# Fitting a nanobody to a nucleotidyltransferase domain

The target, a nucleotidyltransferase domain-containing protein from the TACK group, poses a problem of mixed chemistry. Its largely helical site sets nonpolar side chains among lysines, arginines and acidic residues. A binder has to cover greasy surface without stranding the neighboring charges away from water.

Target sequence: MRREAEEAVKKLLEALSRVINVEEAFIFGSSVKGDWLKESDVDLVVISRDFEKMPFIKRLDLIEEIQWKQRIKPHIEVFPYTPRELREKLEASAVIRDASRYWRRVQKVKPSG

Starting nanobody: QVQLQESGGGLVQPGGSLRLSCAASGFTVSDYSMSWVRQAPGEGREWVSTIFHNDGDTYYADSVKGRFTIARDNVKNTLYLLMDSLKSDDTAVYYCARIDFGWDPLDYWGQGTQVTVSS

Here is the predicted structure of the unmutated complex.
Amino acid sequence: MRREAEEAVKKLLEALSRVINVEEAFIFGSSVKGDWLKESDVDLVVISRDFEKMPFIKRLDLIEEIQWKQRIKPHIEVFPYTPRELREKLEASAVIRDASRYWRRVQKVKPSG
Amino acid sequence: QVQLQESGGGLVQPGGSLRLSCAASGFTVSDYSMSWVRQAPGEGREWVSTIFHNDGDTYYADSVKGRFTIARDNVKNTLYLLMDSLKSDDTAVYYCARIDFGWDPLDYWGQGTQVTVSS
Repeated sequence: MRREAEEAVKKLLEALSRVINVEEAFIFGSSVKGDWLKESDVDLVVISRDFEKMPFIKRLDLIEEIQWKQRIKPHIEVFPYTPRELREKLEASAVIRDASRYWRRVQKVKPSG
Repeated sequence: QVQLQESGGGLVQPGGSLRLSCAASGFTVSDYSMSWVRQAPGEGREWVSTIFHNDGDTYYADSVKGRFTIARDNVKNTLYLLMDSLKSDDTAVYYCARIDFGWDPLDYWGQGTQVTVSS
């Protein structure tokens, strides 16, 4: 995984932890499987039960605001789910299940004091 | 100059209630999303609740949902956290925070107010 992608993910997760508690995060796509897409996509699954009452579009808007305001590069495609939503996605899609074999767990982000 | 000052913490018994206040100066509370965050001894900061400026929607960490209420008073320029049914796990220093996600490295946090829940 490229150093730039690691730094971008860290910045994003640190900012996001100010508005939800990140329980797990996984990186996949070209940063994990090599150069699968030339656009240098970074794909990140973020898991938090705190998304339960937050509409999906609001989760996406929040994450895009963070990326824009902190000038995060490369841009991260984020999949913000609850644990139950992730389980449902894995049960419903063989494509997602197969992709999940290549996910790399990001170490849990601790808010610094 | 942006300043946040928390107050209203204290010692309470389990099952008790407290209201925390966060007086803001240097900015208008309703123009920003605002959060409460807490830090227990020896632990990292844990997000508690947010009120979003754009729609006024409120969100809560699973650990406090149904027990805590975030609110703001735009006349007094103050953010509140109403805490009911307090548990020992709620013991922490509570901070209010202005959420702007800007490139400025300074966090906009108050000094914190101690909440201690013990019998």

All structures and binding outcomes here come from computation, and none from measurement. Each round compares a mutation with the baseline, the best design so far. Numbering runs sequentially along each chain, without an antibody scheme, and CDR1 to CDR3 are the nanobody's binding loops.

## Round 1: Y59E

The binder's Y59, in CDR2, rests against the target's K53, M54 and K58. What does Y59E mean for binding?

Result: Decline, predicted to be large. No reliable pose emerges. Glutamate could complement the lysines' charge, but that apparently cannot replace a ring lying against methionine and the lysines' hydrocarbon stems.

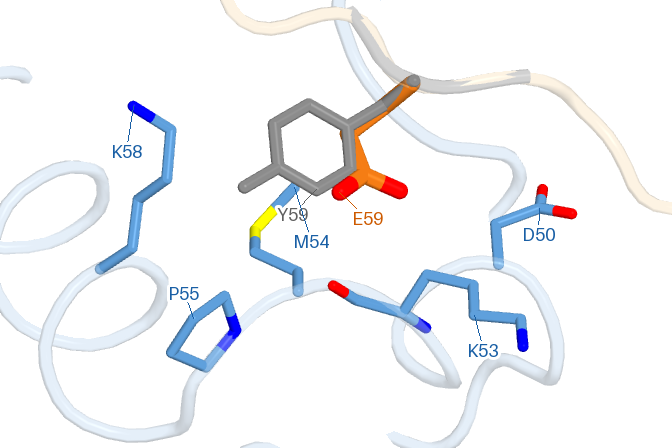
Y59E laid onto the baseline pose, with the old side chain gray, the new one orange and target residues, including K53, M54 and K58, blue. These views use one predicted model apiece and draw its polar contacts as dashes; the text counts only contacts that most of the models share.

## Round 2: F101Y

In CDR3, F101 nestles among the target's A15, V19, L62, E65, I66 and K69. Would F101Y bind any differently from the baseline?

Result: Yes, far more weakly, the model predicts. The binder's placement is uncertain. Tyrosine adds only a hydroxyl, which may be too bulky or too polar for this largely greasy pocket.

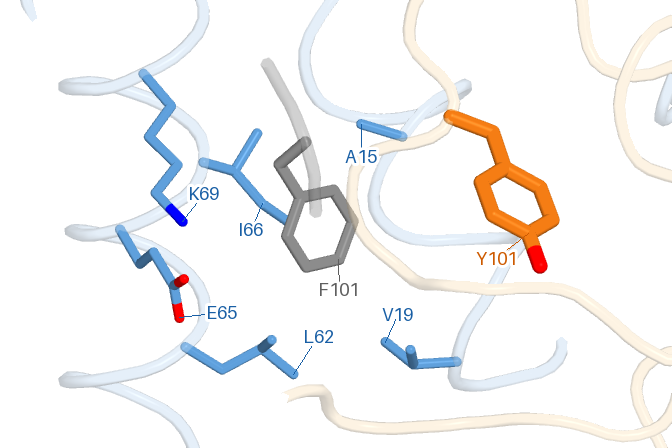
F101Y overlaid on the baseline pose among target V19, L62, E65 and I66.

## Round 3: Y59L

Y59L puts leucine in place of the CDR2 ring that meets target K53, M54 and K58. How does it rate?

Result: Harmful to predicted binding, most likely. There is no dependable pose, but the drop is smaller than with glutamate, perhaps because leucine preserves some nonpolar contact.

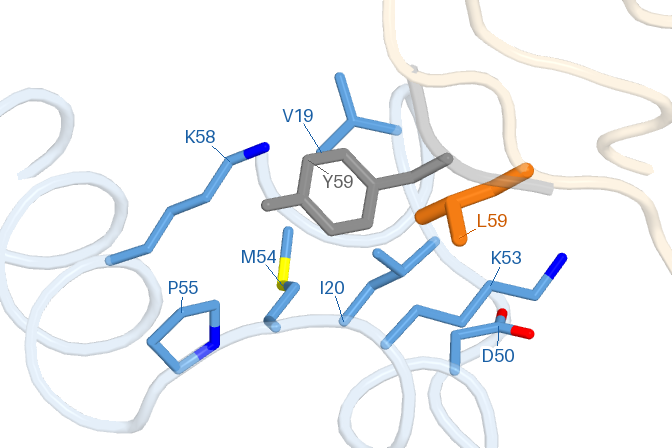
Y59L beside target I20, K53, M54 and K58.

## Round 4: F52Q

Another CDR2 aromatic, F52, leans on the target's M54 and K58. Could F52Q boost affinity?

Result: No, predicted binding falls sharply. The model cannot settle on an arrangement. A flexible, polar amide is probably a poor substitute for a flat hydrophobic face against methionine.

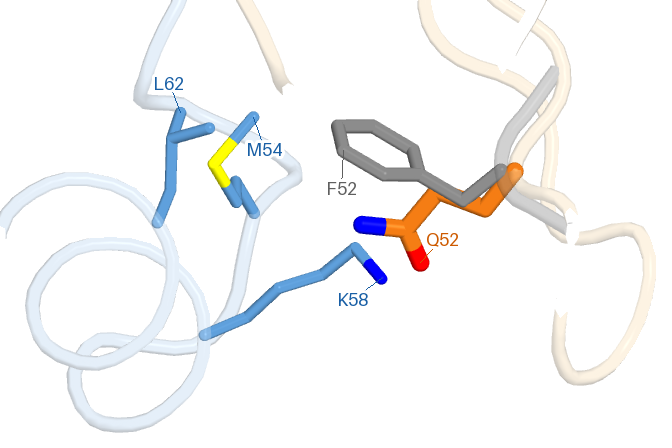
F52Q superimposed on the baseline pose near target M54, K58 and L62.

## Round 5: Y59Q

Y59Q offers target K53, M54 and K58 a neutral amide instead of the CDR2 tyrosine. For someone weighing an order, does this variant bind better or worse?

Result: Worse, with a steep predicted drop and no trustworthy pose. Since glutamine is uncharged, loss of the ring looks like the common problem at this position.

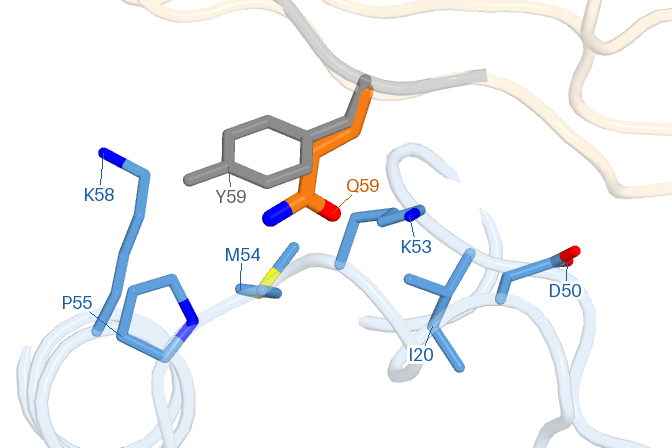
Y59Q laid onto the baseline pose beside target K53, M54 and K58.

## Round 6: S35R

S35, in CDR1, hydrogen bonds to the backbone of target R18. Would S35R compromise the binder's hold?

Result: Yes, severely, according to the prediction. The new contacts are unresolved. Arginine probably cannot fit where serine makes its short-range bond, and it brings positive charge toward an already basic surface.

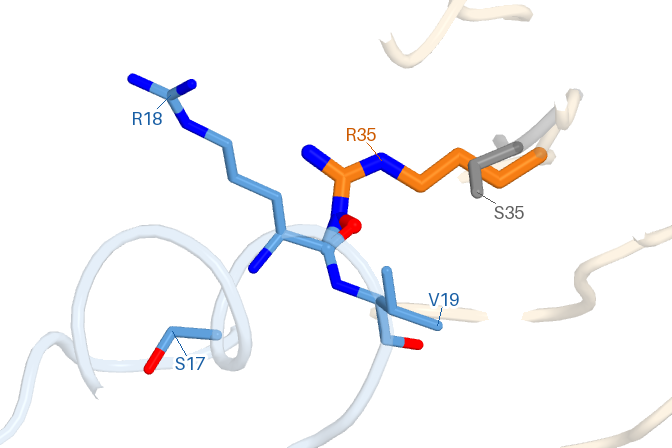
S35R next to target S17, R18 and V19.

## Round 7: D107Y

D107, in CDR3, has no consistent contact with the target. What verdict describes the effect of D107Y?

Result: Decline, and a large one in computed binding. No convincing pose appears, and the baseline contacts do not explain the loss. One possibility is that the negative charge helps attract target R18 nearby.

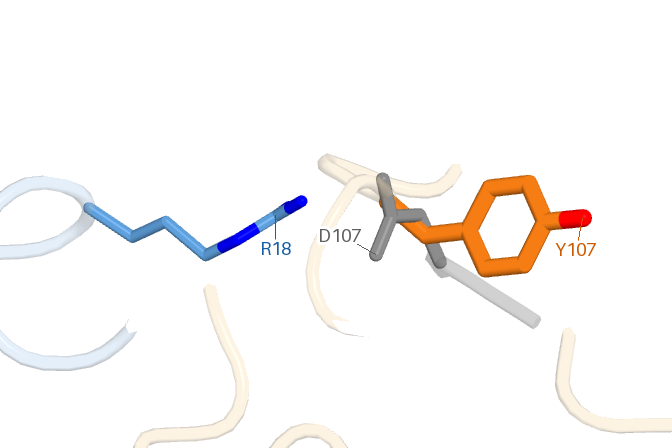
D107Y with target R18.

## Round 8: F101W

F101W enlarges the CDR3 ring surrounded by target A15, V19, L62, E65, I66 and K69. Does binding differ from the baseline?

Result: Yes, it is expected to be much weaker. The model finds no firm placement. Together with the tyrosine result, this suggests a pocket with little room beyond what phenylalanine needs.

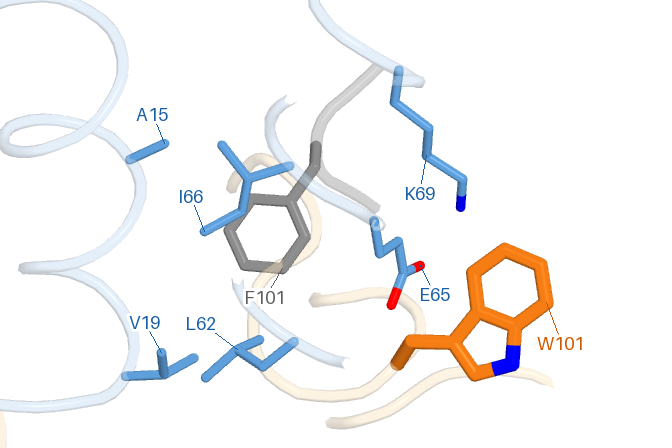
F101W overlaid on the baseline pose among target A15, V19, L62 and I66.

## Round 9: F52E

F52E swaps the CDR2 ring touching target M54 and K58 for an acidic side chain. How should we rate it?

Result: Most likely very harmful to modelled binding. The pose is undetermined. As with glutamine, hydrophobic packing is presumably lost, and any attraction to the lysine seems unable to compensate.

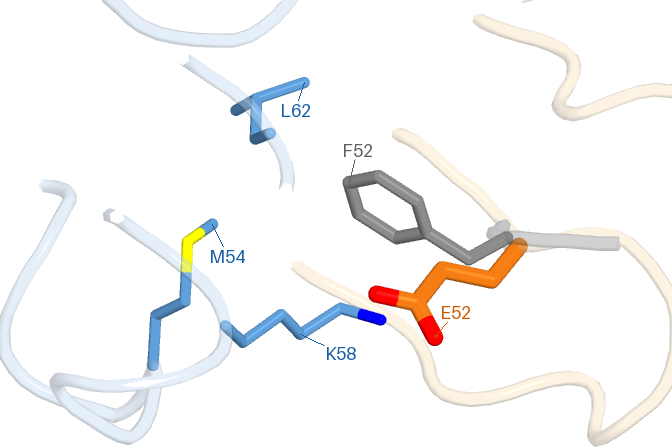
F52E laid onto the baseline pose near target M54, K58 and L62.

## Round 10: F101Q

F101Q puts a slimmer, polar side chain where the CDR3 ring meets target V19, L62, I66 and their neighbors. Could it strengthen binding?

Result: No, it is predicted to reduce binding, though less than tyrosine or tryptophan. No pose is secure. Glutamine may avoid crowding the pocket while still leaving its nonpolar walls poorly covered. The starting design remains the baseline.

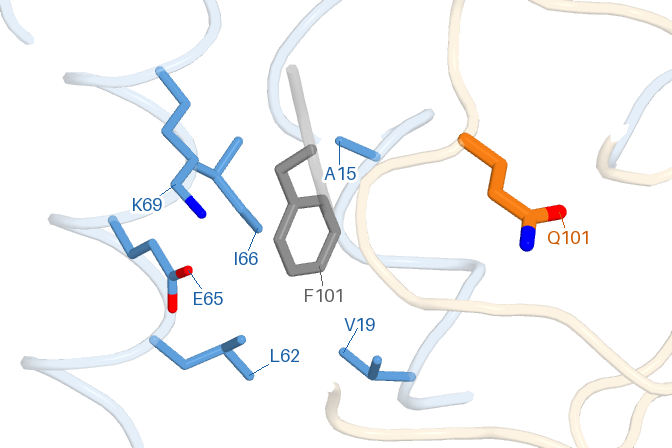
F101Q superimposed on the baseline pose among target V19, L62, I66 and K69.

## Round 11: P105G

P105 constrains the CDR3 backbone and makes no lasting target contact. If we ordered P105G, should we expect better or worse binding?

Result: Better; predicted binding improves, and P105G joins the baseline. The G105 backbone hydrogen bonds to target R18. Binder W103 gains a backbone-to-backbone hydrogen bond with target K69 and packing against R71, while binder F52 reaches target L62. Glycine's flexibility plausibly lets the loop settle closer.

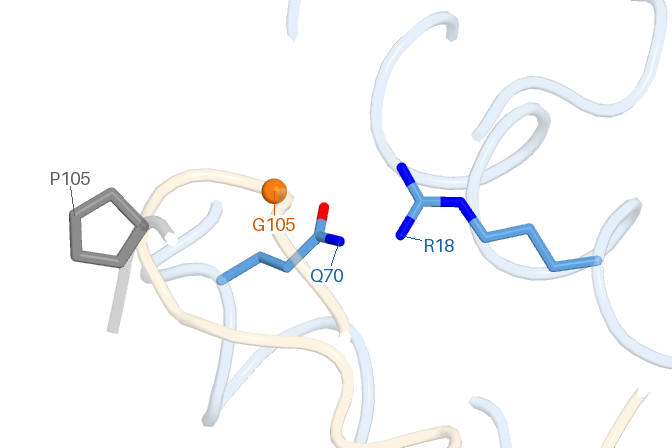
P105G near target R18 and Q70, with the previous binder laid onto the new pose.

## Round 12: D55T

D55, in CDR2, forms a salt bridge with target K58. Would D55T loosen the hold?

Result: Unlikely; the predicted hold stays about the same, and the baseline keeps D55. Threonine makes no stable target contact, while binder T50 gains a hydrogen bond to the backbone of target V19. Either that offsets the lost bridge or the bridge contributes little, as is common for ion pairs exposed to water.

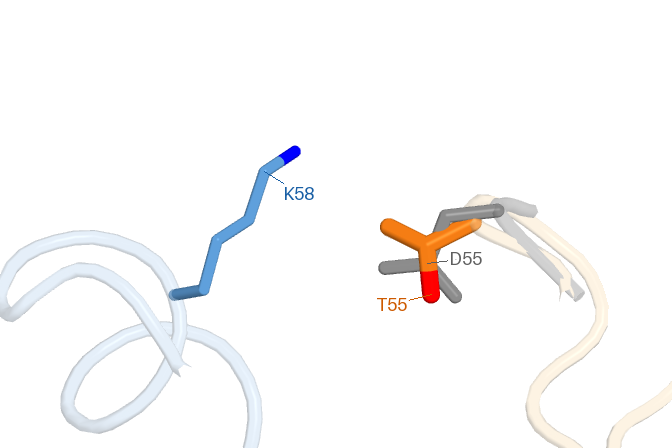
D55T beside target K58.

## Round 13: H53P

H53 follows F52 in CDR2 and has no persistent target contact. What does H53P bring?

Result: Improvement in predicted binding, so H53P is carried forward. Proline makes no steady contact either, but binder T50 bonds to the backbone of target V19, and binder I99 meets target R18. The effect seems indirect, perhaps from a loop stiffened in a useful shape. The T50 bond also appears with D55T, so it may not explain the gain alone.

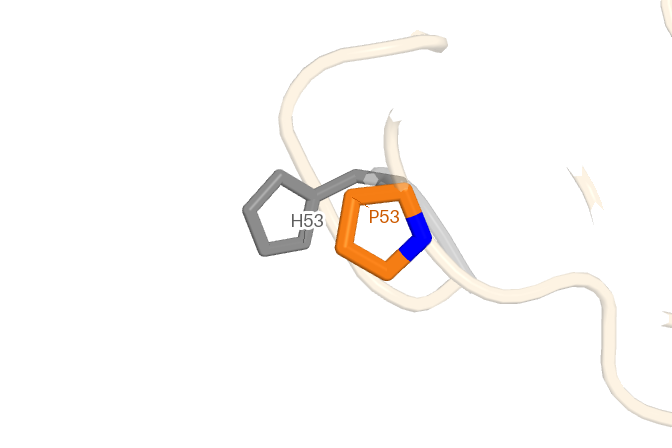
H53P, with no target residue close enough to draw.

## Round 14: G102S

G102, in CDR3, only grazes target K69 and Q70. Would G102S change how the nanobody binds?

Result: No, predicted binding is essentially unchanged, and glycine stays. Serine brushes the same residues just as lightly, suggesting room for a small side chain but little for it to grip.

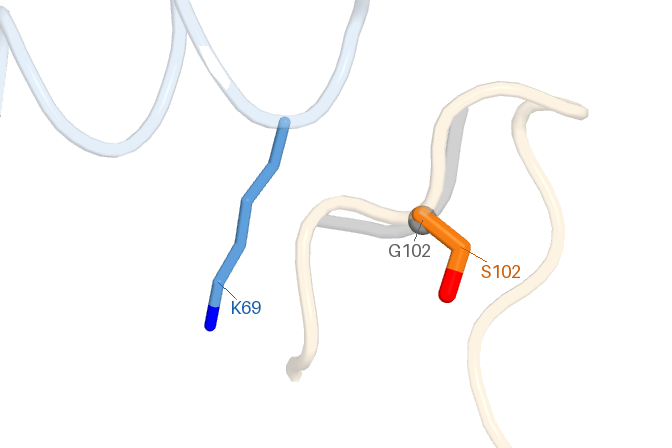
G102S next to target K69.

## Round 15: F52L

In the current baseline, F52 of CDR2 sits against target V19, I20 and L62. How does F52L rate?

Result: Strongly harmful to computed binding, most likely. The model gives no clear pose. Leucine is nonpolar yet fares badly, as glutamine and glutamate do, so the ring's size and flat shape probably matter too.

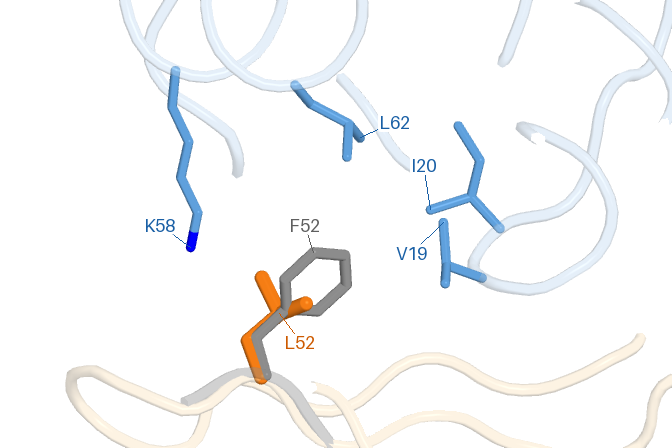
F52L overlaid on the baseline pose near target V19, I20, K58 and L62.

## Round 16: G105W

G105, in CDR3, now makes only glancing contact with target R18. Could G105W raise affinity?

Result: No, it is expected to lower it, and glycine is retained. Tryptophan does lie against target R18, but added contact need not mean added affinity. Like proline, it may restrict a backbone that benefits from glycine's freedom.

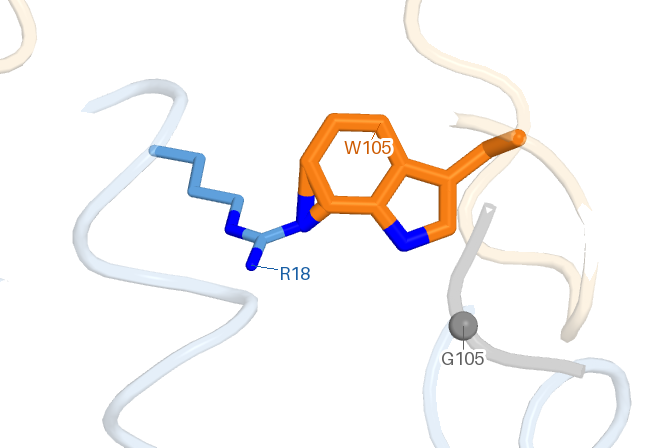
G105W beside target R18, with the previous binder laid onto the new pose.

## Round 17: S33Y

S33 is a small CDR1 residue with no regular partner on the target. Before ordering S33Y, should we expect it to bind better or worse than the baseline?

Result: Better, by a wide predicted margin, and the mutation is kept. Y33 packs against target V19 and L62 and hydrogen bonds to E65, while binder F52 regains contact with target M54 and K58. Tyrosine appears to suit this boundary, covering nonpolar surface with its ring and giving the neighboring acid a hydroxyl partner.

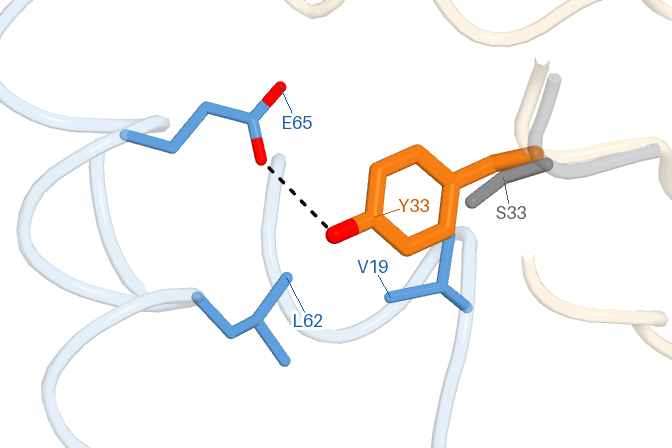
S33Y with target V19, L62 and E65.

## The design with S33Y, H53P and P105G

The best design in the series combines these three mutations. It ranks far above the start in predicted binding, and its interface is modelled with confidence.

Final sequence: QVQLQESGGGLVQPGGSLRLSCAASGFTVSDYYMSWVRQAPGEGREWVSTIFPNDGDTYYADSVKGRFTIARDNVKNTLYLLMDSLKSDDTAVYYCARIDFGWDGLDYWGQGTQVTVSS

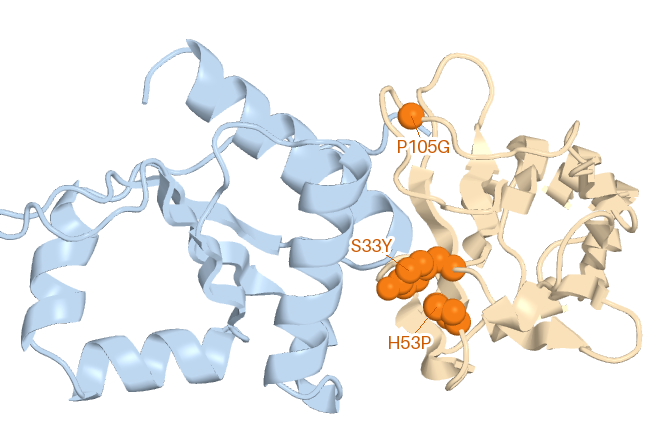
The final complex, with the target pale blue, the binder pale orange and the S33Y, H53P and P105G changes as orange spheres.

## What this target wants from a binder

The predictions favor well-fitted aromatic rings over the target's nonpolar patches. Binder F101 occupies the pocket around target A15, V19, L62 and I66, while F52 and Y59 cover the surface around target I20 and M54. Every replacement tried at these positions lowers predicted binding. At binder position 33, tyrosine supplies both packing and a hydrogen bond. Framework W47 also lies across target R18 to N21, though no mutation tests it.

Near target R18, the model prefers the binder's small S35 and acidic D107, which forms a salt bridge with that arginine in the final complex. Charges are not equally valuable, since the D55 bridge to target K58 looks dispensable where tested. Loop shape seems to count as well, with proline favored at binder position 53 and glycine at 105.

The predictions argue against trading rings for charges merely because lysines are close, enlarging the ring at binder position 101, or putting bulky residues at 35, 105 and 107. They favor covering the nonpolar surface closely and offering polar partners along its edge.